Student: The target is a polyketide cyclase/dehydrase, with this sequence: MALAKVSKEFPVAPDRVWTVLTDPHRFEQWLTVHTKWKELPPAQLSAGATMTEVLSIMGMANTITFTVVDYDAPNTTKFSGTGMAGAQISFTLTVTPQGDNNSLVTIDAEFISQMMVGAIGGAIERASTRELDASLTKLAGLLA

The starting nanobody, numbered sequentially like the target, is: EVQLVESGGGLVQAGGSLRLSCVASGITVEKALLAWYRQPPGNERDWVATILLGLTAYADSVKGRFTVSRDNAKNTLYLQMNSLEPEDTATYYCWDFSNDIWGQGTLVTVSS

Modelled complex:
Amino acid sequence: MALAKVSKEFPVAPDRVWTVLTDPHRFEQWLTVHTKWKELPPAQLSAGATMTEVLSIMGMANTITFTVVDYDAPNTTKFSGTGMAGAQISFTLTVTPQGDNNSLVTIDAEFISQMMVGAIGGAIERASTRELDASLTKLAGLLA
Amino acid sequence: EVQLVESGGGLVQAGGSLRLSCVASGITVEKALLAWYRQPPGNERDWVATILLGLTAYADSVKGRFTVSRDNAKNTLYLQMNSLEPEDTATYYCWDFSNDIWGQGTLVTVSS
Repeated sequence: MALAKVSKEFPVAPDRVWTVLTDPHRFEQWLTVHTKWKELPPAQLSAGATMTEVLSIMGMANTITFTVVDYDAPNTTKFSGTGMAGAQISFTLTVTPQGDNNSLVTIDAEFISQMMVGAIGGAIERASTRELDASLTKLAGLLA
Repeated sequence: EVQLVESGGGLVQAGGSLRLSCVASGITVEKALLAWYRQPPGNERDWVATILLGLTAYADSVKGRFTVSRDNAKNTLYLQMNSLEPEDTATYYCWDFSNDIWGQGTLVTVSS
């Protein structure tokens, strides 16, 4: 299992952060692990929606069909999908208000597979954490 | 098109050694996340070993006995199997993570 969790405070109102954070058409502008959409999702997400995305970590591309399994606007949303060889992959995006014009954004990624153990699991965790931290930095720039 | 072709299986006595090969085309093994799986007769496919860049991981049942490696010039993944036991009898498959592609498998039979 590999777990990556990153957070960043934004001097931006929660509703504005949520709008940009959860717009899949904007992922190419800030989400560094995003390569492309194979099946372009609707701009407005809802529970049960599906999307097919090519993600890249450590130069390795993988195509995953995600389902939105939880959508609690403007607070949190979760996508889950099954990757290759039965790997379970989920992302949780959370916006926590830190006052009227401040927000804490959290991205939680979970990768579950028999092969993601020991040094392999650790490498995936470190690379994912680094990519997601860089992504939040880009998102902050986009919202500025 | 990505293809993986396993070879090197056969009959070997317990305590013996065998090296399996997986020749790849359409991908570069140097940069790929690749794994070996095995399917014992009448059972499901079980994970054996993974290689990613310079990192490796092994199932507990094979640690210390099996070594995964690659030859980038031949675009080939290897599984060196030492101290073989009858319970290692299985069809062995290589697998590419990014494309979800399996080889055809190579049968290893370990006799007592």

Tutor: Every structure and outcome here comes from computational prediction, and none from an assay.

Student: The first step is p.Ala57Ile/p.Ser98Ile. The binder's Ala57, in CDR2, rests on target Ile120, while Ser98, in CDR3, grazes target Met60, Ala61 and Asn62. How would you describe the impact on binding?

Tutor: Negative, most likely. The model cannot place this variant reliably. Either branched side chain might crowd the interface, but the starting design remains the incumbent, our best so far.

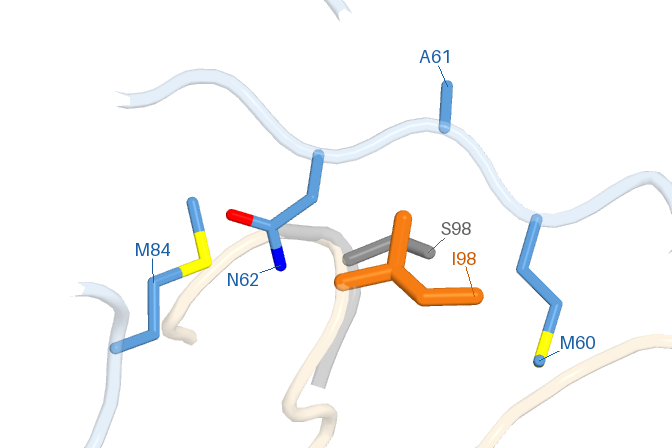
Position 98 in p.Ser98Ile, overlaid on the earlier pose near Met60, Ala61, Asn62 and Met84, with the old side chain gray, the new orange and target residues blue. The close-ups each come from a single predicted structure, whose polar contacts are dashed; the text goes by what most predictions agree on, which may be fewer bonds.

Student: Now p.Ala57Glu, replacing that same alanine against target Ile120. Is binding increased, decreased or unchanged?

Tutor: Predicted to increase, so Glu57 is carried forward. It lies against target Val117, Gly118 and Ile120 and hydrogen-bonds to the backbone of Ala119, where a helix begins. Helix starts expose backbone NH groups, which probably suits a carboxylate. Binder Leu52 also gains contact with Ile120, and Trp102 with target Ala85.

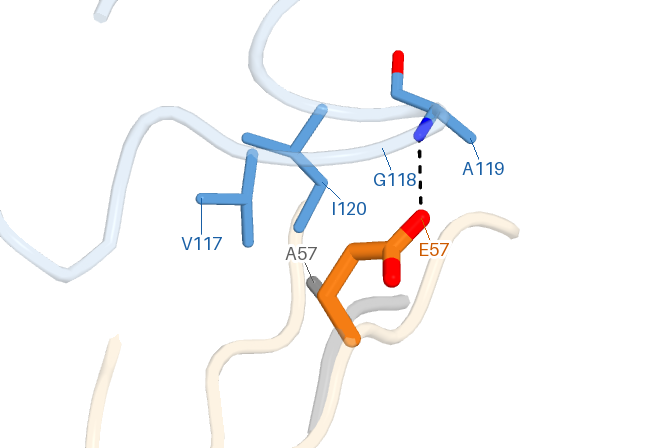
The p.Ala57Glu substitution beside target Val117, Gly118, Ala119 and Ile120.

Student: Binder Asn99, in CDR3, just brushes target Met84. Is p.Asn99His likely to be harmful?

Tutor: No, likely neutral, and the incumbent stays. Histidine only skims target Ala61, suggesting a peripheral position.

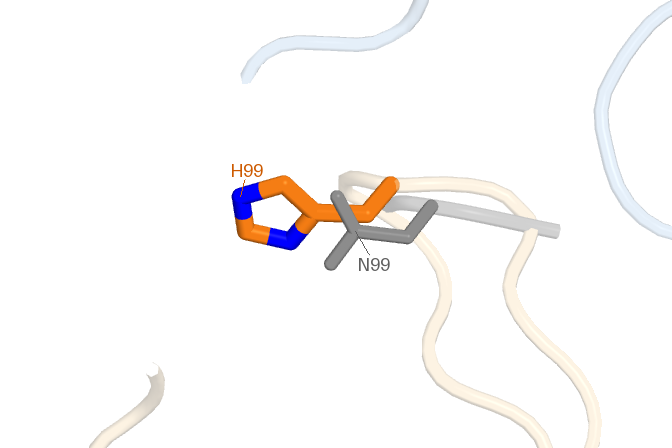
The p.Asn99His substitution, with no target residue near enough to draw.

Student: Next is p.Thr50Phe/p.Glu57Tyr in CDR2. Thr50 touches target Ile120, and Glu57 holds the helix start. Does this variant bind more tightly than the incumbent?

Tutor: No, predicted binding is far weaker, with no trustworthy arrangement. Two aromatic rings may overfill the space around Ile120, and the carboxylate is gone, though these effects cannot be separated.

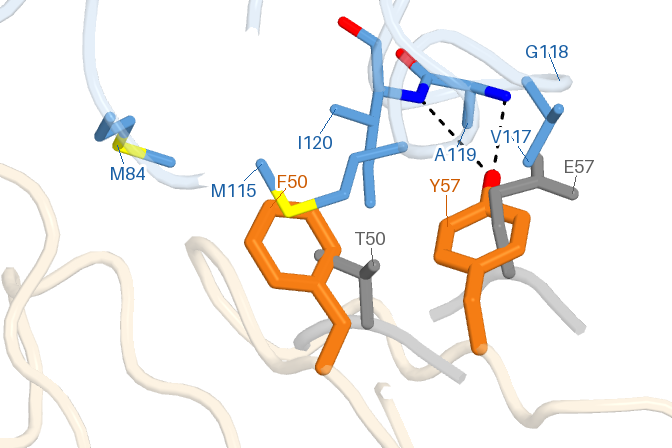
The p.Thr50Phe/p.Glu57Tyr pair near target Met115, Val117, Gly118, Ala119 and Ile120.

Student: In p.Thr50Ser/p.Leu52Asp, Thr50 again starts against target Ile120, and Leu52 against Met58, Met60 and Ile120. Is the binder likely to be stickier?

Tutor: No, likely much less sticky, and its placement is uncertain. Burying a charge among those greasy side chains is a plausible cause, but losing threonine's methyl group could matter too.

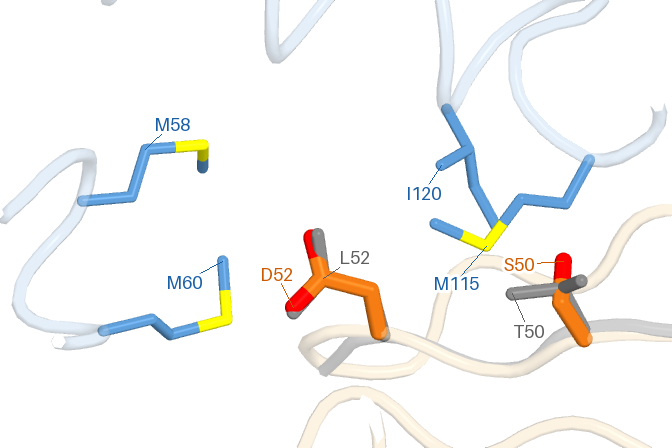
The p.Thr50Ser/p.Leu52Asp pair overlaid on the earlier pose, near target Met58, Met60, Met115 and Ile120.

Student: Binder Leu33, in CDR1, sits against target Met60 and Met115. Verdict on p.Leu33Met?

Tutor: Neutral in the prediction, so it is not kept. Methionine meets the same partners, apparently trading one suitable hydrophobic chain for another, although binder Phe97 now reaches target Met116.

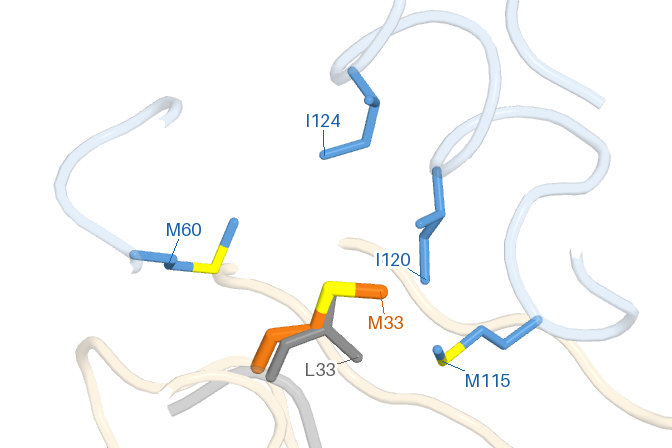
The p.Leu33Met substitution among target Met60, Met115, Ile120 and Ile124.

Student: Then comes p.Glu57Ser/p.Phe97Tyr. Glu57 bonds to target Ala119, and Phe97, in CDR3, lies against Asn62 and Met115. What is the impact?

Tutor: Negative, most likely, with no dependable model of the complex. Serine may be too short to replace glutamate, or tyrosine's hydroxyl may fit poorly near the target's methionines.

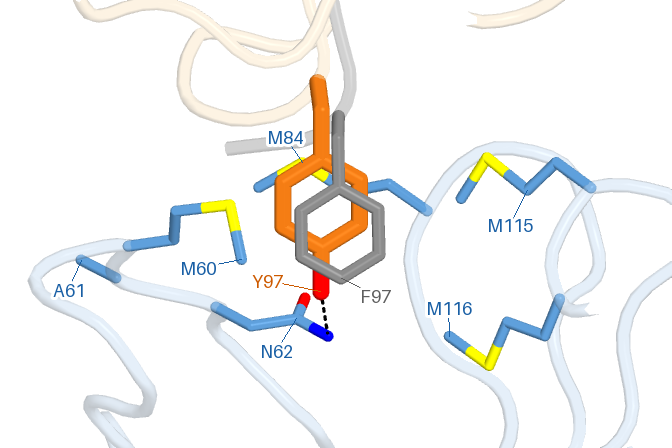
The p.Phe97Tyr substitution near target Met60, Asn62, Met115 and Met116.

Student: Take p.Leu55Thr/p.Asp100Glu. Leu55, in CDR2, covers target Ala119 and Ile120, and Asp100, in CDR3, touches Met84. How would you classify the effect on binding?

Tutor: Decreased, by prediction, and the binding geometry is unresolved. Threonine offers the helix less hydrophobic surface, while glutamate pushes the charge farther out. Either could be responsible.

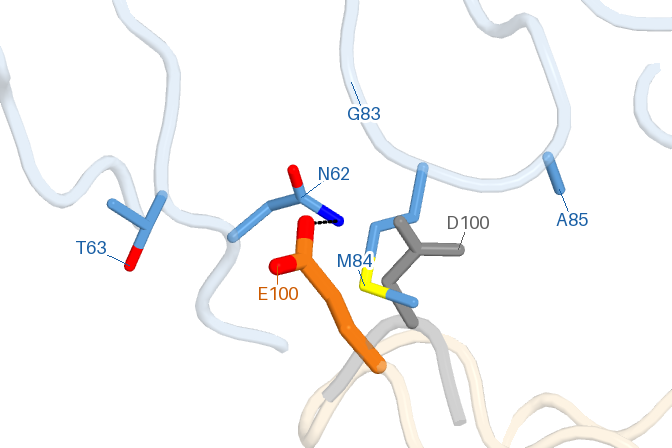
The p.Asp100Glu substitution near target Asn62, Gly83, Met84 and Ala85.

Student: With Leu33 on target Met60 and Met115, and Leu55 on Ala119 and Ile120, is p.Leu33Phe/p.Leu55Glu likely to be harmful?

Tutor: Yes, likely harmful, and the model finds no convincing fit. A rigid ring may crowd the methionines, or a charge may be unwelcome on the helix's nonpolar face.

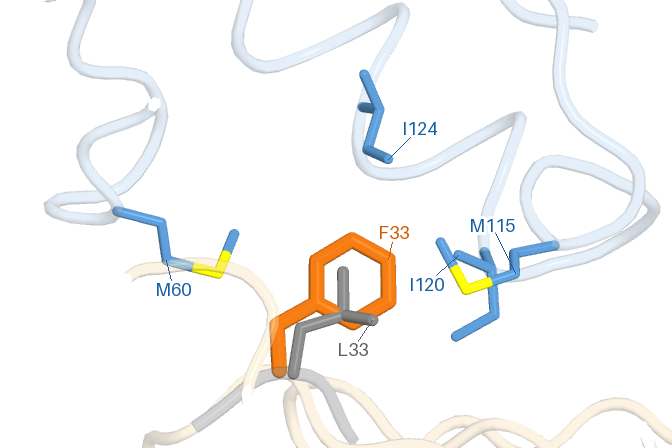
The p.Leu33Phe substitution among target Met60, Met115, Ile120 and Ile124.

Student: Now p.Leu33Met/p.Trp95Gln. Leu33 contacts target Met60 and Met115, while Trp95, in CDR3, leans on Met84, Ala85 and Met115. Does this bind more tightly than the incumbent?

Tutor: Yes, it is predicted to, and both substitutions are kept. Met33 additionally reaches target Ile124, whereas Gln95 only grazes Ala85 and Met115. Binder Ala35 and Thr50 close in on Met115, and Phe97 on Ala85. Binder Trp47 loses a backbone hydrogen bond to target Gln114, and Trp102 leaves Ala85. Since Met33 alone was neutral, removing the bulky tryptophan probably lets the interface settle, perhaps with methionine's help.

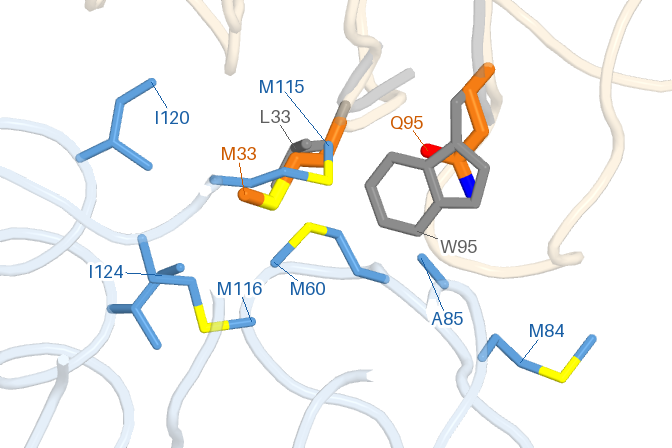
The p.Leu33Met/p.Trp95Gln pair around target Met60, Met84, Ala85, Met115 and Ile124.

Student: Leu55 still covers target Ala119 and Ile120, and Asp100 touches Met84. Is p.Leu55Ile/p.Asp100Phe likely to make the binder stickier?

Tutor: No, likely less sticky. Ile55 keeps the same partners, and Phe100 meets Met84 and Ala85. Binder Tyr37 even gains contact with target Met115, and Thr50 bonds to its backbone. These contacts do not explain the decline.

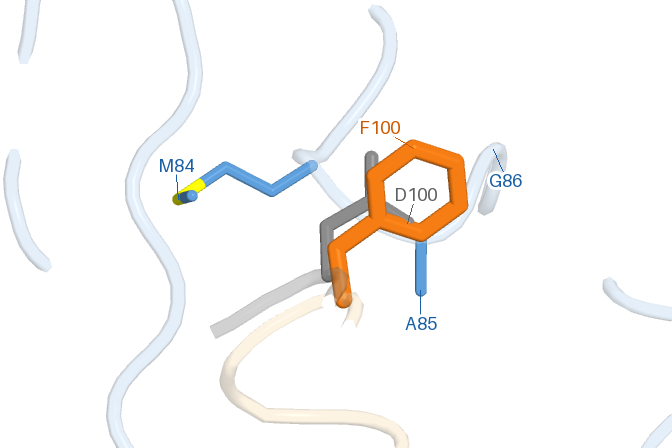
The p.Asp100Phe substitution beside target Met84, Ala85 and Gly86.

Student: The pair p.Met33Leu/p.Glu57Ala restores two original residues. Met33 touches target Met60, Met115 and Ile124, and Glu57 spans Val117 to Ile120. Verdict?

Tutor: Detrimental in the model. Leu33 falls short of Ile124, and Ala57 loses the Ala119 hydrogen bond, only skimming Val117 and Ile120. The earlier single substitutions suggest that losing glutamate matters more, though this step cannot show it.

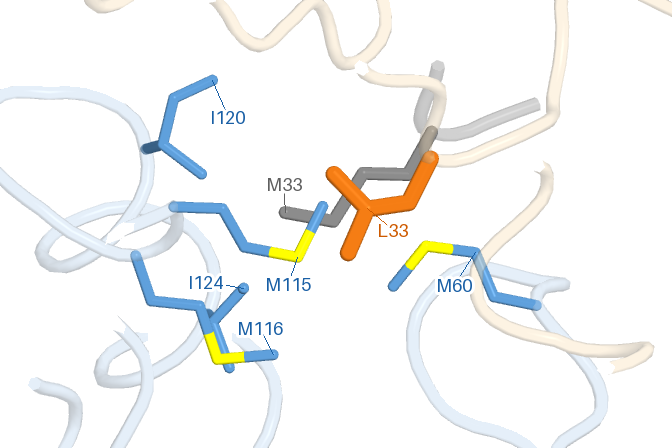
The p.Met33Leu substitution near target Met60, Met115, Met116, Ile120 and Ile124.

Student: In the incumbent, Ser98 hydrogen-bonds to the backbone of target Ala61. How would you describe the impact of p.Ser98Arg?

Tutor: Negative, most likely. Arginine loses that bond and makes only glancing contact with Ala61 and Met84. A small polar residue seems to fit this strand better, which would also agree with the earlier variant containing Ile98.

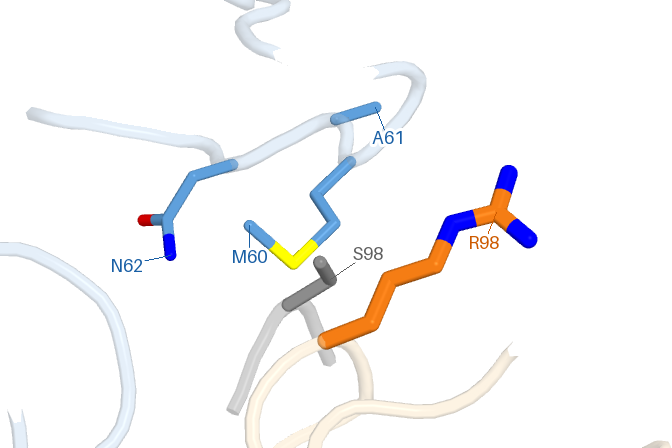
The p.Ser98Arg substitution beside target Met60, Ala61 and Asn62.

Student: Here is p.Asn99His on the present incumbent, where Asn99 brushes target Met84. Increased, decreased or unchanged?

Tutor: Unchanged, as predicted binding goes, so asparagine stays. Histidine brushes Met84 just as lightly, again suggesting that little depends on this side chain.

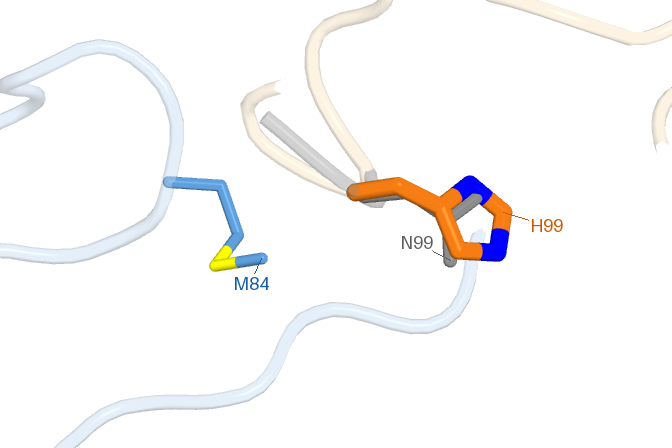
The p.Asn99His substitution near target Met84.

Student: Consider p.Leu53Arg/p.Asn99His. Leu53, in CDR2, scarcely reaches target Met58, and Asn99 scarcely reaches Met84. Is that likely to be harmful?

Tutor: No, likely very beneficial, and this becomes the incumbent. Arg53 hydrogen-bonds to the backbone of Met58, while His99 only skims Met84 and Ala85. Binder Met33 gains target Met116, Thr50 bonds to the Met115 backbone, and Gln95 settles against Ala85, although Trp47 leaves Met115 and Phe97 leaves Ala85. His99 alone was neutral on the same incumbent, which points to arginine. Its long chain probably delivers a hydrogen-bond donor to a loop carbonyl that leucine could not use.

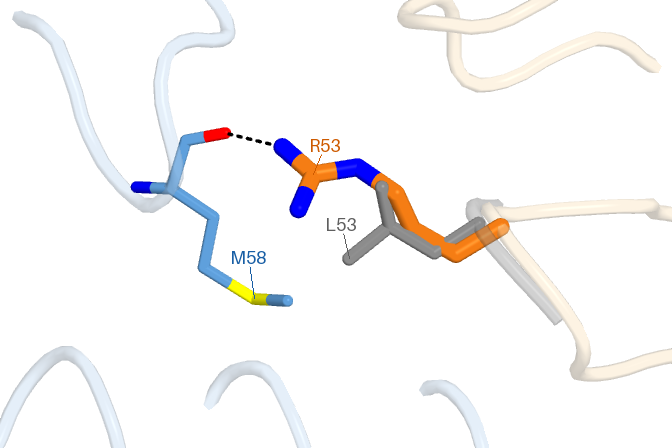
The p.Leu53Arg substitution beside target Met58.

Student: Binder Gln95 now rests on target Ala85 and Met115. Does the p.Gln95Leu variant bind more tightly?

Tutor: No, predicted binding is essentially unchanged, so glutamine stays. Leucine keeps Ala85 but loses Met115, which binder Trp47 regains. Moderate size may matter more here than polarity.

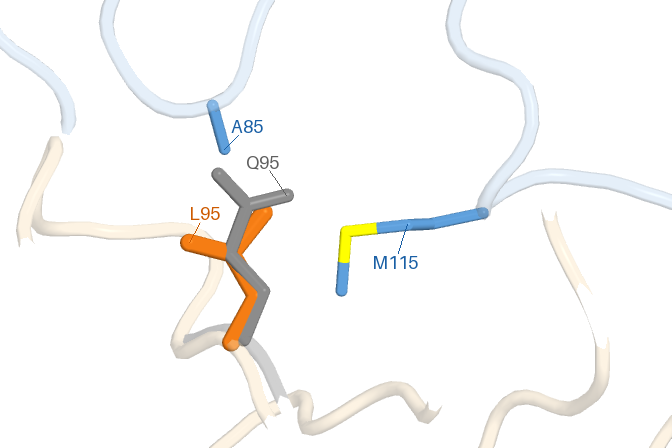
The p.Gln95Leu substitution near target Ala85 and Met115.

Student: Which design comes out best overall?

Tutor: The one carrying p.Leu33Met/p.Leu53Arg/p.Ala57Glu/p.Trp95Gln/p.Asn99His, with a confidently modelled interface and far better predicted binding than the start. Its sequence is: EVQLVESGGGLVQAGGSLRLSCVASGITVEKAMLAWYRQPPGNERDWVATILRGLTEYADSVKGRFTVSRDNAKNTLYLQMNSLEPEDTATYYCQDFSHDIWGQGTLVTVSS

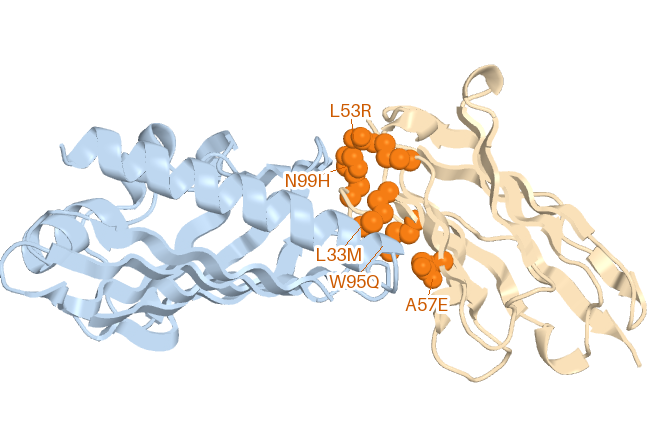
The final complex, with the target pale blue, the binder pale orange and side chains that differ from the start as orange spheres.

Student: What does this target want from a binder?

Tutor: The predictions favor nonpolar cover for its methionine-rich patch and neighboring helix. Binder Met33, Ala35, Tyr37, Thr50 and Phe97 surround target Met115, with Trp47 on Gln114 and Val117. Leu52 spans target Met58, Met60, Ile120 and Ile124, and Leu55 covers Ala119 and Ile120.

Around that core, they favor polar groups that reach the target's backbone: Glu57 to Ala119, Arg53 to Met58 and Ser98 to Ala61, with Thr50 to Met115 and Asp100 to Ala85 also present. Position 95 suits a medium side chain, glutamine or leucine, and 99 accepts asparagine or histidine.

They disfavor arginine at 98 and giving up Glu57. Aromatic rings at 33, 50 or 100, acids at 52 or 55, and tyrosine at 97 also look risky, though each appears only alongside another substitution.